User: The target is a helix-turn-helix transcriptional regulator from Corynebacterium: MHPIIIDEDTGRRLFNTQECAAHIGVSPRTWANYHANNRTPTPVATWGKSAPLWDAEEVKHWHNNRPGSPIKK

The starting binder is a nanobody of 114 residues: QVQLVESGGGLVQAEGSLRLSCLVSGDIFNTAVLGWYRQAPGKQREFVARILTYGTTHYADSVRGRFTISKDNSKKTLYLQMGSLQPEDTAVYYCRLFFNEYYWGQGTQVTVSS

Predicted structure:
């Protein structure tokens, strides 16, 4: 079973830190560091008080277009 | 310190148009996720549209094709162009900004007469 996060307001798939990290092939700690250094897309929501959530399609697009990405889709 | 001020609401006939504006004070406009919500009497506040920092837009199904969200970074202003208005669009429209936390405007009334 693979629970996923959907934004009820928009119907859009959201990624938490773990999902973002997995998508781009880094550790969650590395993704969190990218976020702290303003190197990620802006989160679109929070879970609870402090857990950021990203729009999944935006993360995918960002990843495909960032420096050091040799193959773009 | 961060303030959102909506304007442009009013009374309009069905099939008419209005443009709402939201002026944002503060320096987080360019980095924030911006959007519009609305609340009709007796109903829950509902999502209308949002624009992400790189310009991608999302719309509620009920307004897709009729409403257009946009922003002007130099004027720190978010817009909602509303066309083909129907009485069901009558609501208080709220500007919302998200950057680490949510900021809401005071709301502007839109009333669509039949």
């Amino acid at each position: 079973m693979h629970p996923i996060i959907i934004d009820e307001d928009t119907g859009r798939r959201l990624f938490n830190t773990q999902e973002c990290a997995a998508h781009i092939g880094v550790s969650p700690r590395t993704w969190a560091n990218y976020h702290a250094n303003n190197r990620t897309p802006t989160p679109v929501a929070t879970w609870g008080k402090s857990a950021p959530l990203w729009d999944a399609e935006e993360v995918k697009h960002w990843h495909n277009n960032r420096p050091g990405s040799p193959i773009k889709k | 310190q961060v303030q959102l001020v909506e304007s442009g609401g009013g009374l309009v006939q069905a099939e008419g148009s209005l443009r709402l504006s939201c002026l944002v004070s503060g320096d987080i406009f360019n980095t924030a996720v911006l959007g519009w919500y609305r609340q009709a009497p007796g109903k829950q506040r509902e999502f209308v549209a949002r624009i992400l920092t790189y310009g991608t837009t999302h719309y509620a199904d009920s307004v897709r094709g009729r409403f257009t969200i946009s922003k002007d970074n130099s004027k720190k202003t978010l817009y909602l162009q509303m066309g083909s208005l129907q009485p069901e669009d009558t609501a208080v429209y709220y500007c919302r900004l998200f950057f680490n936390e949510y900021y809401w405007g005071q709301g502007t009334q839109v009333t669509v007469s039949s």

Where does it sit on the target?

Expert: It covers target strand residues V44, A45, T46 and D55, loop residues D7, D9, T10, R12 and T40 to P43, and helix residues E57, E58 and W62. The site combines several acids with a small hydrophobic patch around V44. Numbering runs sequentially along each chain, without an antibody scheme. All structures and effects on binding described here are computed predictions, not laboratory measurements.

User: What does H58Y+F98L do?

Expert: Binder H58, in CDR2, lies against target R12 and hydrogen-bonds to it, while binder F98, in CDR3, covers target P43 through T46. The pair is computed to be strongly unfavorable, so the starting design remains the reference, the best so far and the basis for further edits. No reliable bound structure emerges, and this variant alone cannot apportion the blame.

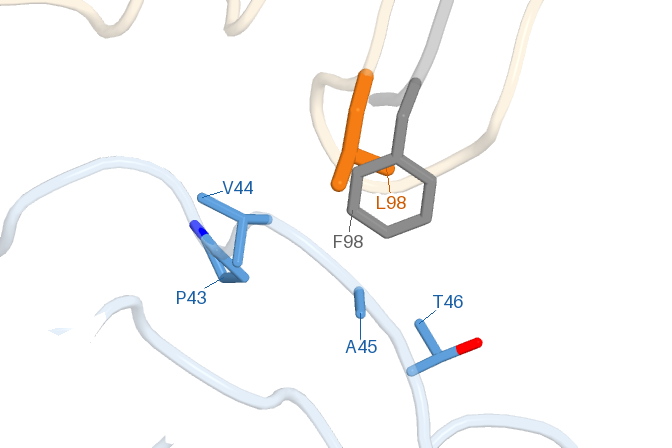
F98L beside target P43 to T46, with the old side chain gray, the new one orange and target residues blue. Throughout, dashed lines are the polar contacts of just the one model drawn; some don't hold up in repeat predictions, and the text doesn't count them.

User: And R50Y+R96H?

Expert: Binder R50, in CDR2, forms salt bridges with target D7 and D55, touches V44 and lies near the like-charged R12. Binder R96, in CDR3, only grazes target V44. Predicted affinity falls sharply, and the binder cannot be placed with confidence. Losing the salt bridges is a plausible cause, though neither edit is isolated.

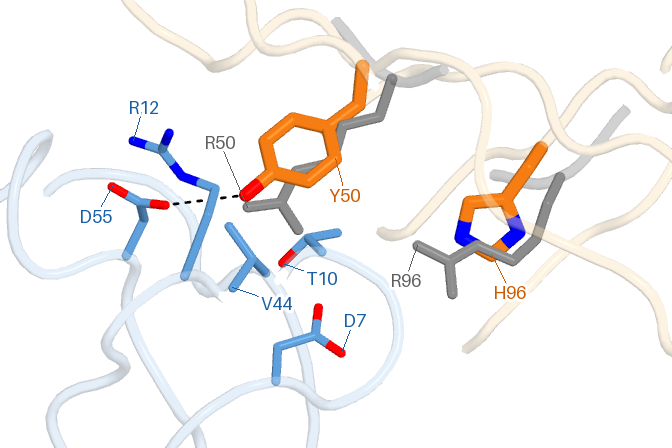
R50Y+R96H with target D7, T10, R12, V44 and D55.

User: What about T53S?

Expert: Binder T53, in CDR2, rests against target T42. The variant is predicted to bind more tightly and becomes the reference. Serine hydrogen-bonds to both the backbone and side chain of target T42, and binder L52 gains contact with target D55. Dropping the methyl group probably lets the hydroxyl approach the target loop at a better angle.

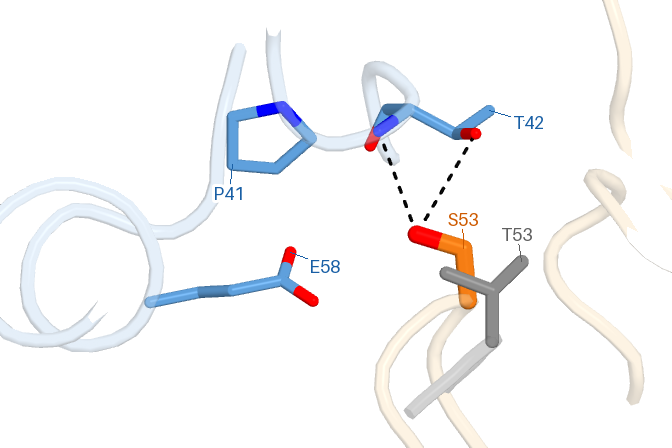
T53S with target P41, T42 and E58.

User: How does F98Y fare?

Expert: The ring of binder F98 spans target P43 through T46. Adding a hydroxyl is expected to reduce affinity, and the edit is dropped. Tyrosine still covers target P43, V44 and A45, and adds hydrogen bonds to the A45 and T46 backbone and the T46 side chain. These contacts do not explain the loss, though the new bonds may not repay the cost of stripping water from the hydroxyl.

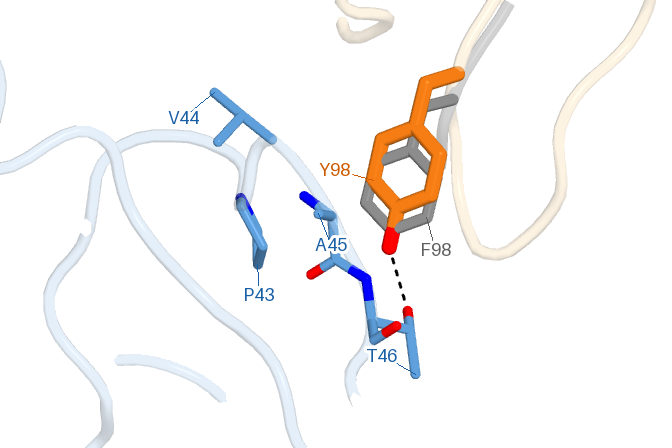
F98Y with target P43, V44, A45 and T46.

User: What happens with V33S+F98Y?

Expert: Binder V33, in CDR1, touches target T42 and V44 in the reference, beside the stretch under binder F98. Together the edits are expected to hurt badly, and no dependable binding arrangement is found. Since F98Y alone costs less, serine probably adds harm by removing nonpolar contact with target V44.

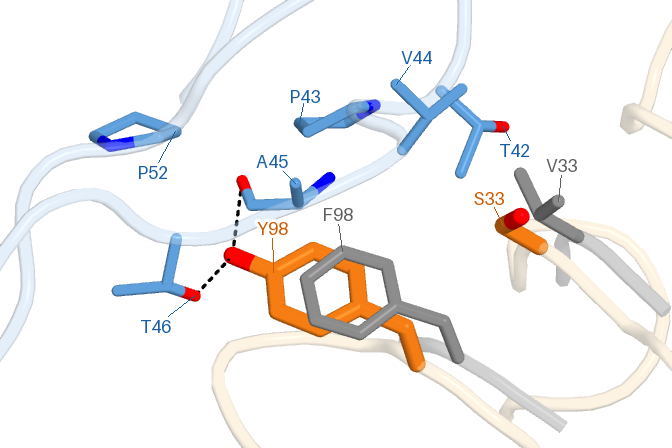
V33S+F98Y with target T42 to T46 and P52.

User: And F99M?

Expert: Binder F99, in CDR3, leans on target T42. Predicted affinity is about the same, so the reference keeps phenylalanine. Methionine only brushes that threonine, suggesting that the ring's contact contributes little.

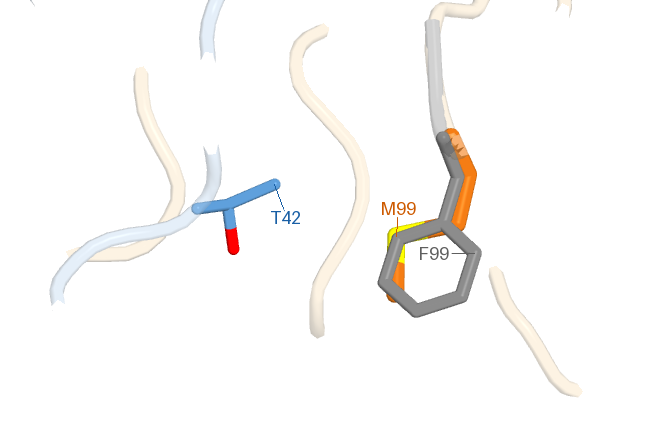
F99M beside target T42.

User: What does V33I+H58I do?

Expert: Binder V33 contacts target T42 and V44, while binder H58 touches and hydrogen-bonds to target R12. The pair is expected to enhance affinity and joins T53S in the reference. Binder I33 keeps the same partners, and I58 lies against target T10 and R12.

Binder R50 trades its salt bridge with target D55 for one with D9 and no longer crowds R12. Binder S53 gains packing against target T42 and a backbone hydrogen bond to target E58, while binder F98 loses target T46. Fuller nonpolar packing and less charge repulsion may both contribute, but neither edit can be credited alone.

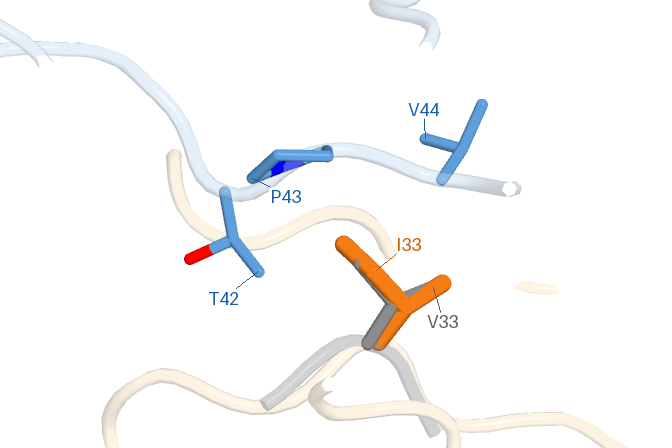
V33I with target T42, P43 and V44.

User: What about I58Q?

Expert: Binder I58 sits against target T10 and R12. This variant is predicted to bind much more weakly, so isoleucine stays. Glutamine keeps target R12 and hydrogen-bonds to target D55, but the T10 contact goes, as does the bridge from binder R50 to target D9. Isoleucine may both fit this loop and help position the binder's arginine.

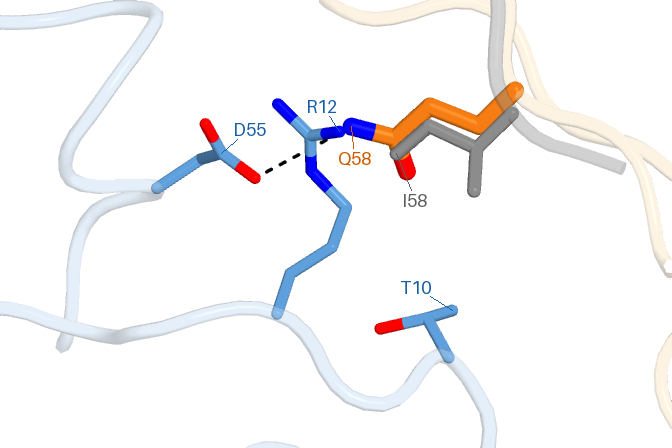
I58Q with target T10, R12 and D55.

User: How does F98Q compare with the reference?

Expert: Binder F98 now covers target P43, V44 and A45. Glutamine is computed to be highly unfavorable. It reaches only target V44, touching it and hydrogen-bonding to its backbone. Packing also disappears between binder Y37 and target D9, and between binder F99 and target T42. A flexible polar chain seems a poor substitute for a broad hydrophobic face.

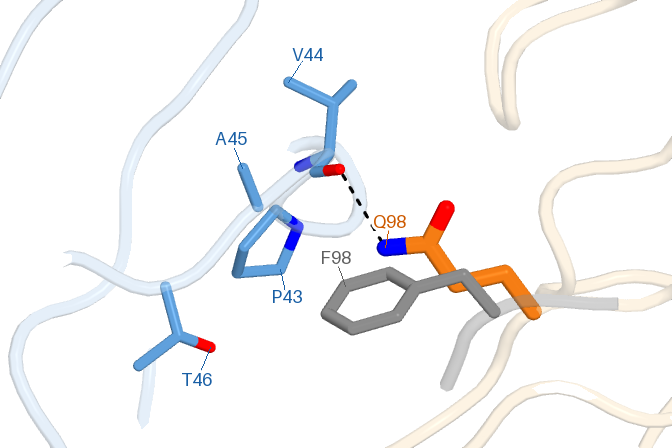
F98Q with target P43 through T46.

User: And F98L by itself?

Expert: This replaces the same binder ring, over target P43, V44 and A45, with a smaller hydrophobic group. Predicted affinity falls steeply, and the reference stands. Leucine touches only target V44, so hydrophobicity alone appears insufficient without the ring's reach and flat shape.

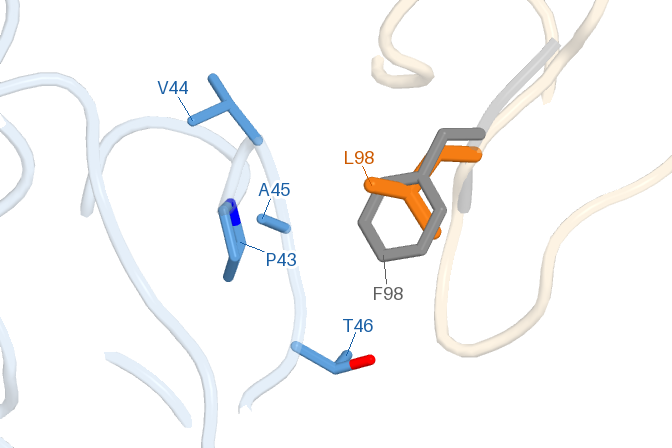
F98L with target P43, V44, A45 and T46.

User: What happens with T56I?

Expert: Binder T56, in CDR2, makes only glancing contact with target R12 and E58. Predicted affinity rises, and the edit is carried into the reference. Isoleucine settles against target E58. Although glutamate ends in a charge, its methylene groups offer nonpolar surface, which isoleucine probably covers better than threonine does.

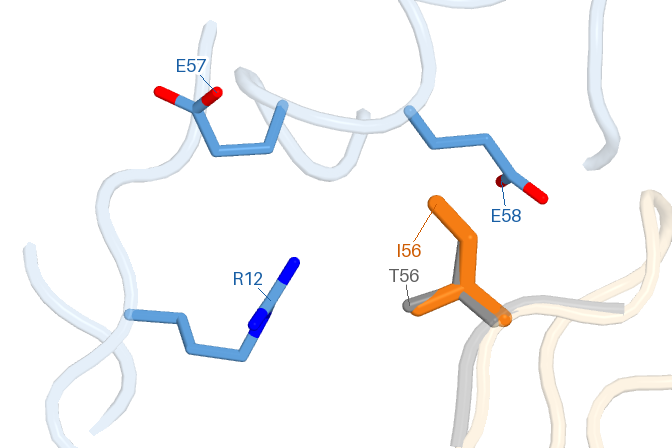
T56I with target R12, E57 and E58.

User: What does F98L do on this reference?

Expert: Binder F98 still lies across target P43, V44 and A45. The edit is again expected to reduce affinity greatly and is discarded. Leucine retains only target V44, and binder F99 loses its hold on target T42. The gain in CDR2 apparently cannot make up for the missing ring.

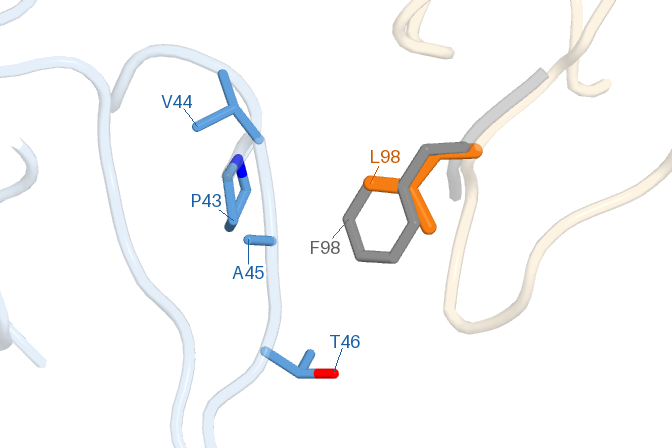
F98L alongside target P43 through T46.

User: And E101R?

Expert: Binder E101, in CDR3, has no consistent contact with the target. The charge reversal is computed to be roughly neutral and is not kept. Arginine finds no steady partner either, suggesting that positive charge is of little use unless it reaches the target's acids.

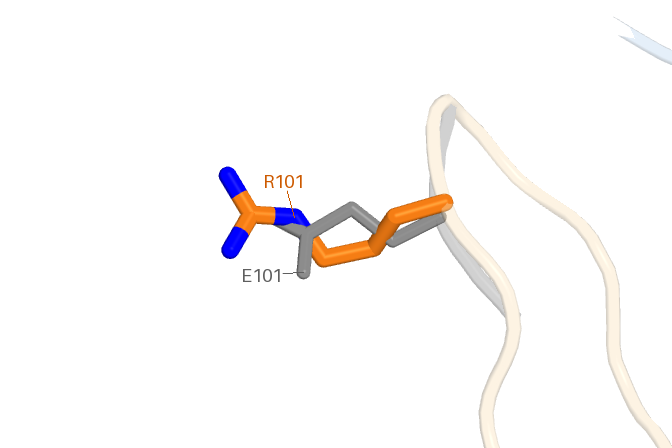
E101R, with no target residue near enough to draw.

User: How does I56M fare?

Expert: Binder I56 rests on target E58. Predicted affinity hardly moves, so isoleucine stays. Methionine reaches target E57, E58 and H61, and binder S53 picks up a hydrogen bond to target T42. The wider contact may be offset by the cost of ordering a more flexible side chain.

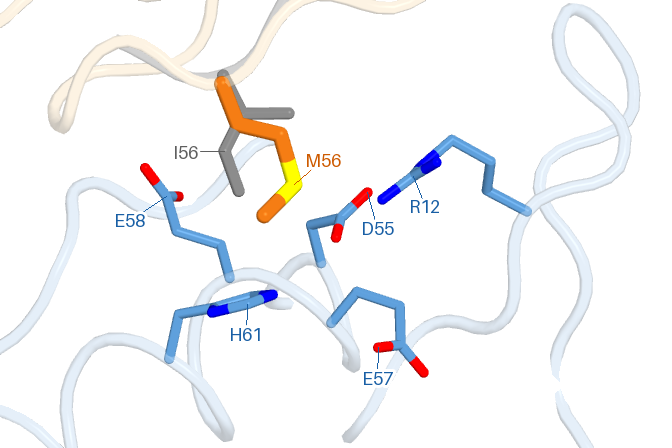
I56M with target R12, D55, E57, E58 and H61.

User: What about F99R?

Expert: Binder F99 touches target T42. Arginine is expected neither to help nor to hurt appreciably, leaving the reference unchanged. It merely skims target N38 and T42, which, like the methionine result, points to a tolerant position.

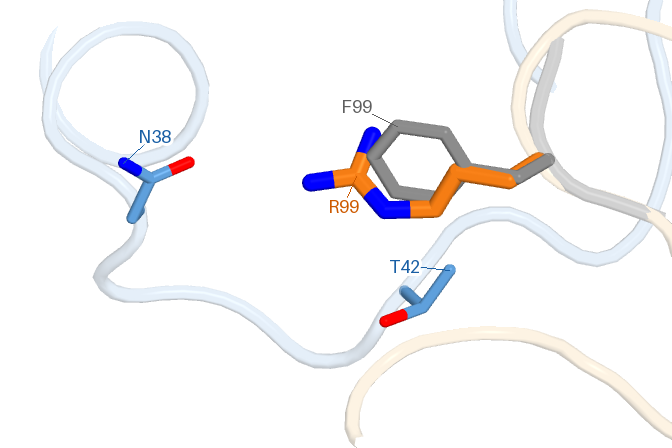
F99R with target N38 and T42.

User: And T31N+F99R?

Expert: Binder T31, in CDR1, hydrogen-bonds through its backbone to target T42, the residue that binder F99 touches. The variant is predicted to bind about as tightly as the reference and is not adopted. Binder N31 keeps the bond, while R99 has no stable contact. A bond made by the backbone can plausibly survive a change of side chain.

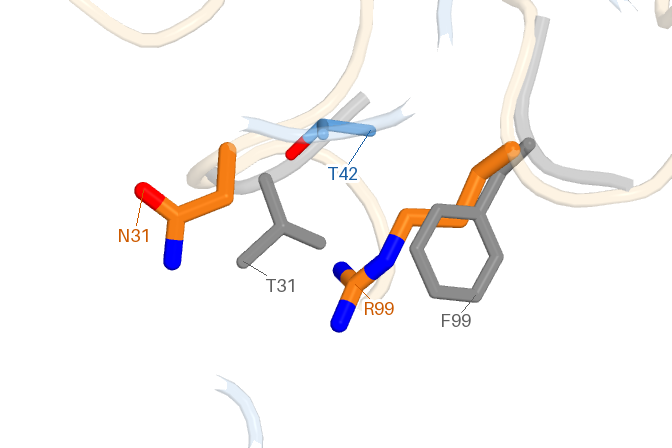
T31N+F99R beside target T42.

User: What does L52D do?

Expert: Binder L52, in CDR2, nestles against target D55 and E58. Aspartate is computed to be very unfavorable, so leucine stays. The new carboxylate sits close to target E58, and binder S53 loses its packing on target T42 and its bond to that residue's backbone. Binder R50 shifts from target D9 back to D55, touching V44 and nearing R12 again. Replacing nonpolar contact with repulsion probably unsettles this part of CDR2.

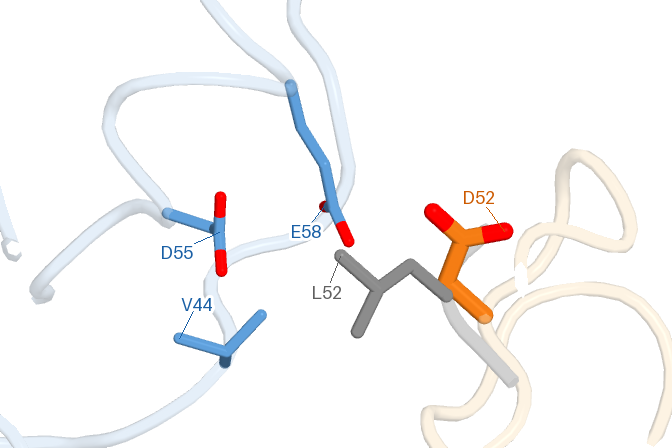
L52D with target V44, D55 and E58.

User: What happens with Y54D?

Expert: Binder Y54, in CDR2, contacts target P41, E58 and W62, and its backbone hydrogen-bonds to that glutamate. The edit is expected to hurt and is not kept. Aspartate retains the bond and the contact with target E58, but brings a like charge beside it and abandons P41 and W62. Binder S53 gains a hydrogen bond to target E58 while losing packing against T42. Lost aromatic contact and repulsion are both likely contributors.

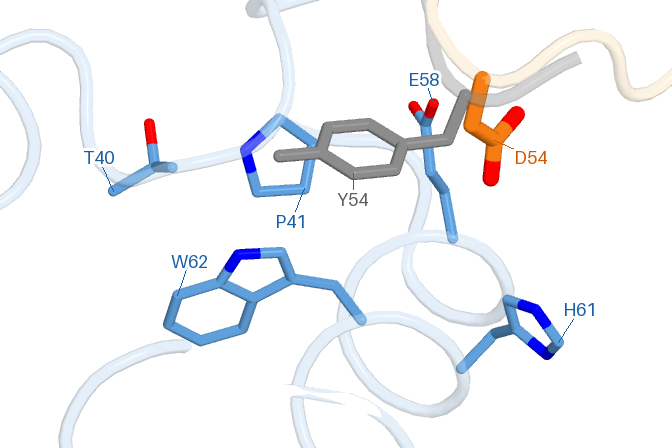
Y54D with target T40, P41, E58, H61 and W62.

User: Which design comes out best overall?

Expert: It is the reference carrying V33I+T53S+T56I+H58I: QVQLVESGGGLVQAEGSLRLSCLVSGDIFNTAILGWYRQAPGKQREFVARILSYGITIYADSVRGRFTISKDNSKKTLYLQMGSLQPEDTAVYYCRLFFNEYYWGQGTQVTVSS

It is predicted to bind far more tightly than the starting design, although confidence in the modelled interface is only moderate.

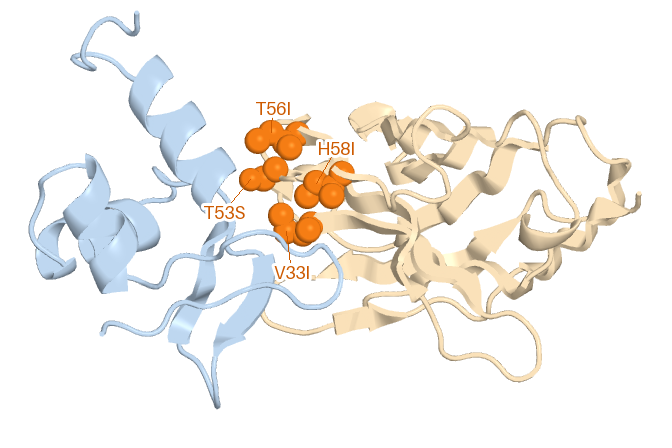
The whole final complex, with the target pale blue, the binder pale orange and side chains that differ from the start as orange spheres.

User: What does this target want from a binder?

Expert: The predictions favor phenylalanine at binder position 98, spread over target P43, V44 and A45. In CDR2 they favor a small hydroxyl side chain at 53 to bond with target T42, and hydrophobic or aromatic groups at 52, 54 and 56 around target E58. Isoleucines at binder 33 and 58, favorable as a pair, cover target T42 and V44, and T10 and R12, respectively.

Arginine at binder 50 appears worth keeping for its salt bridges to target D7 and D9, though it is never edited alone. Framework residues Y37 and F47 also meet target D9, but no variant probes them. Binder positions 31, 99 and 101 tolerate the replacements tried without a predicted gain.

The predictions argue against acids at binder 52 or 54, glutamine at 58, probably serine at 33, and leucine, glutamine or even tyrosine at 98. Despite this site's many charges, they generally favor keeping well-fitted nonpolar contact over trading it for an extra hydrogen bond.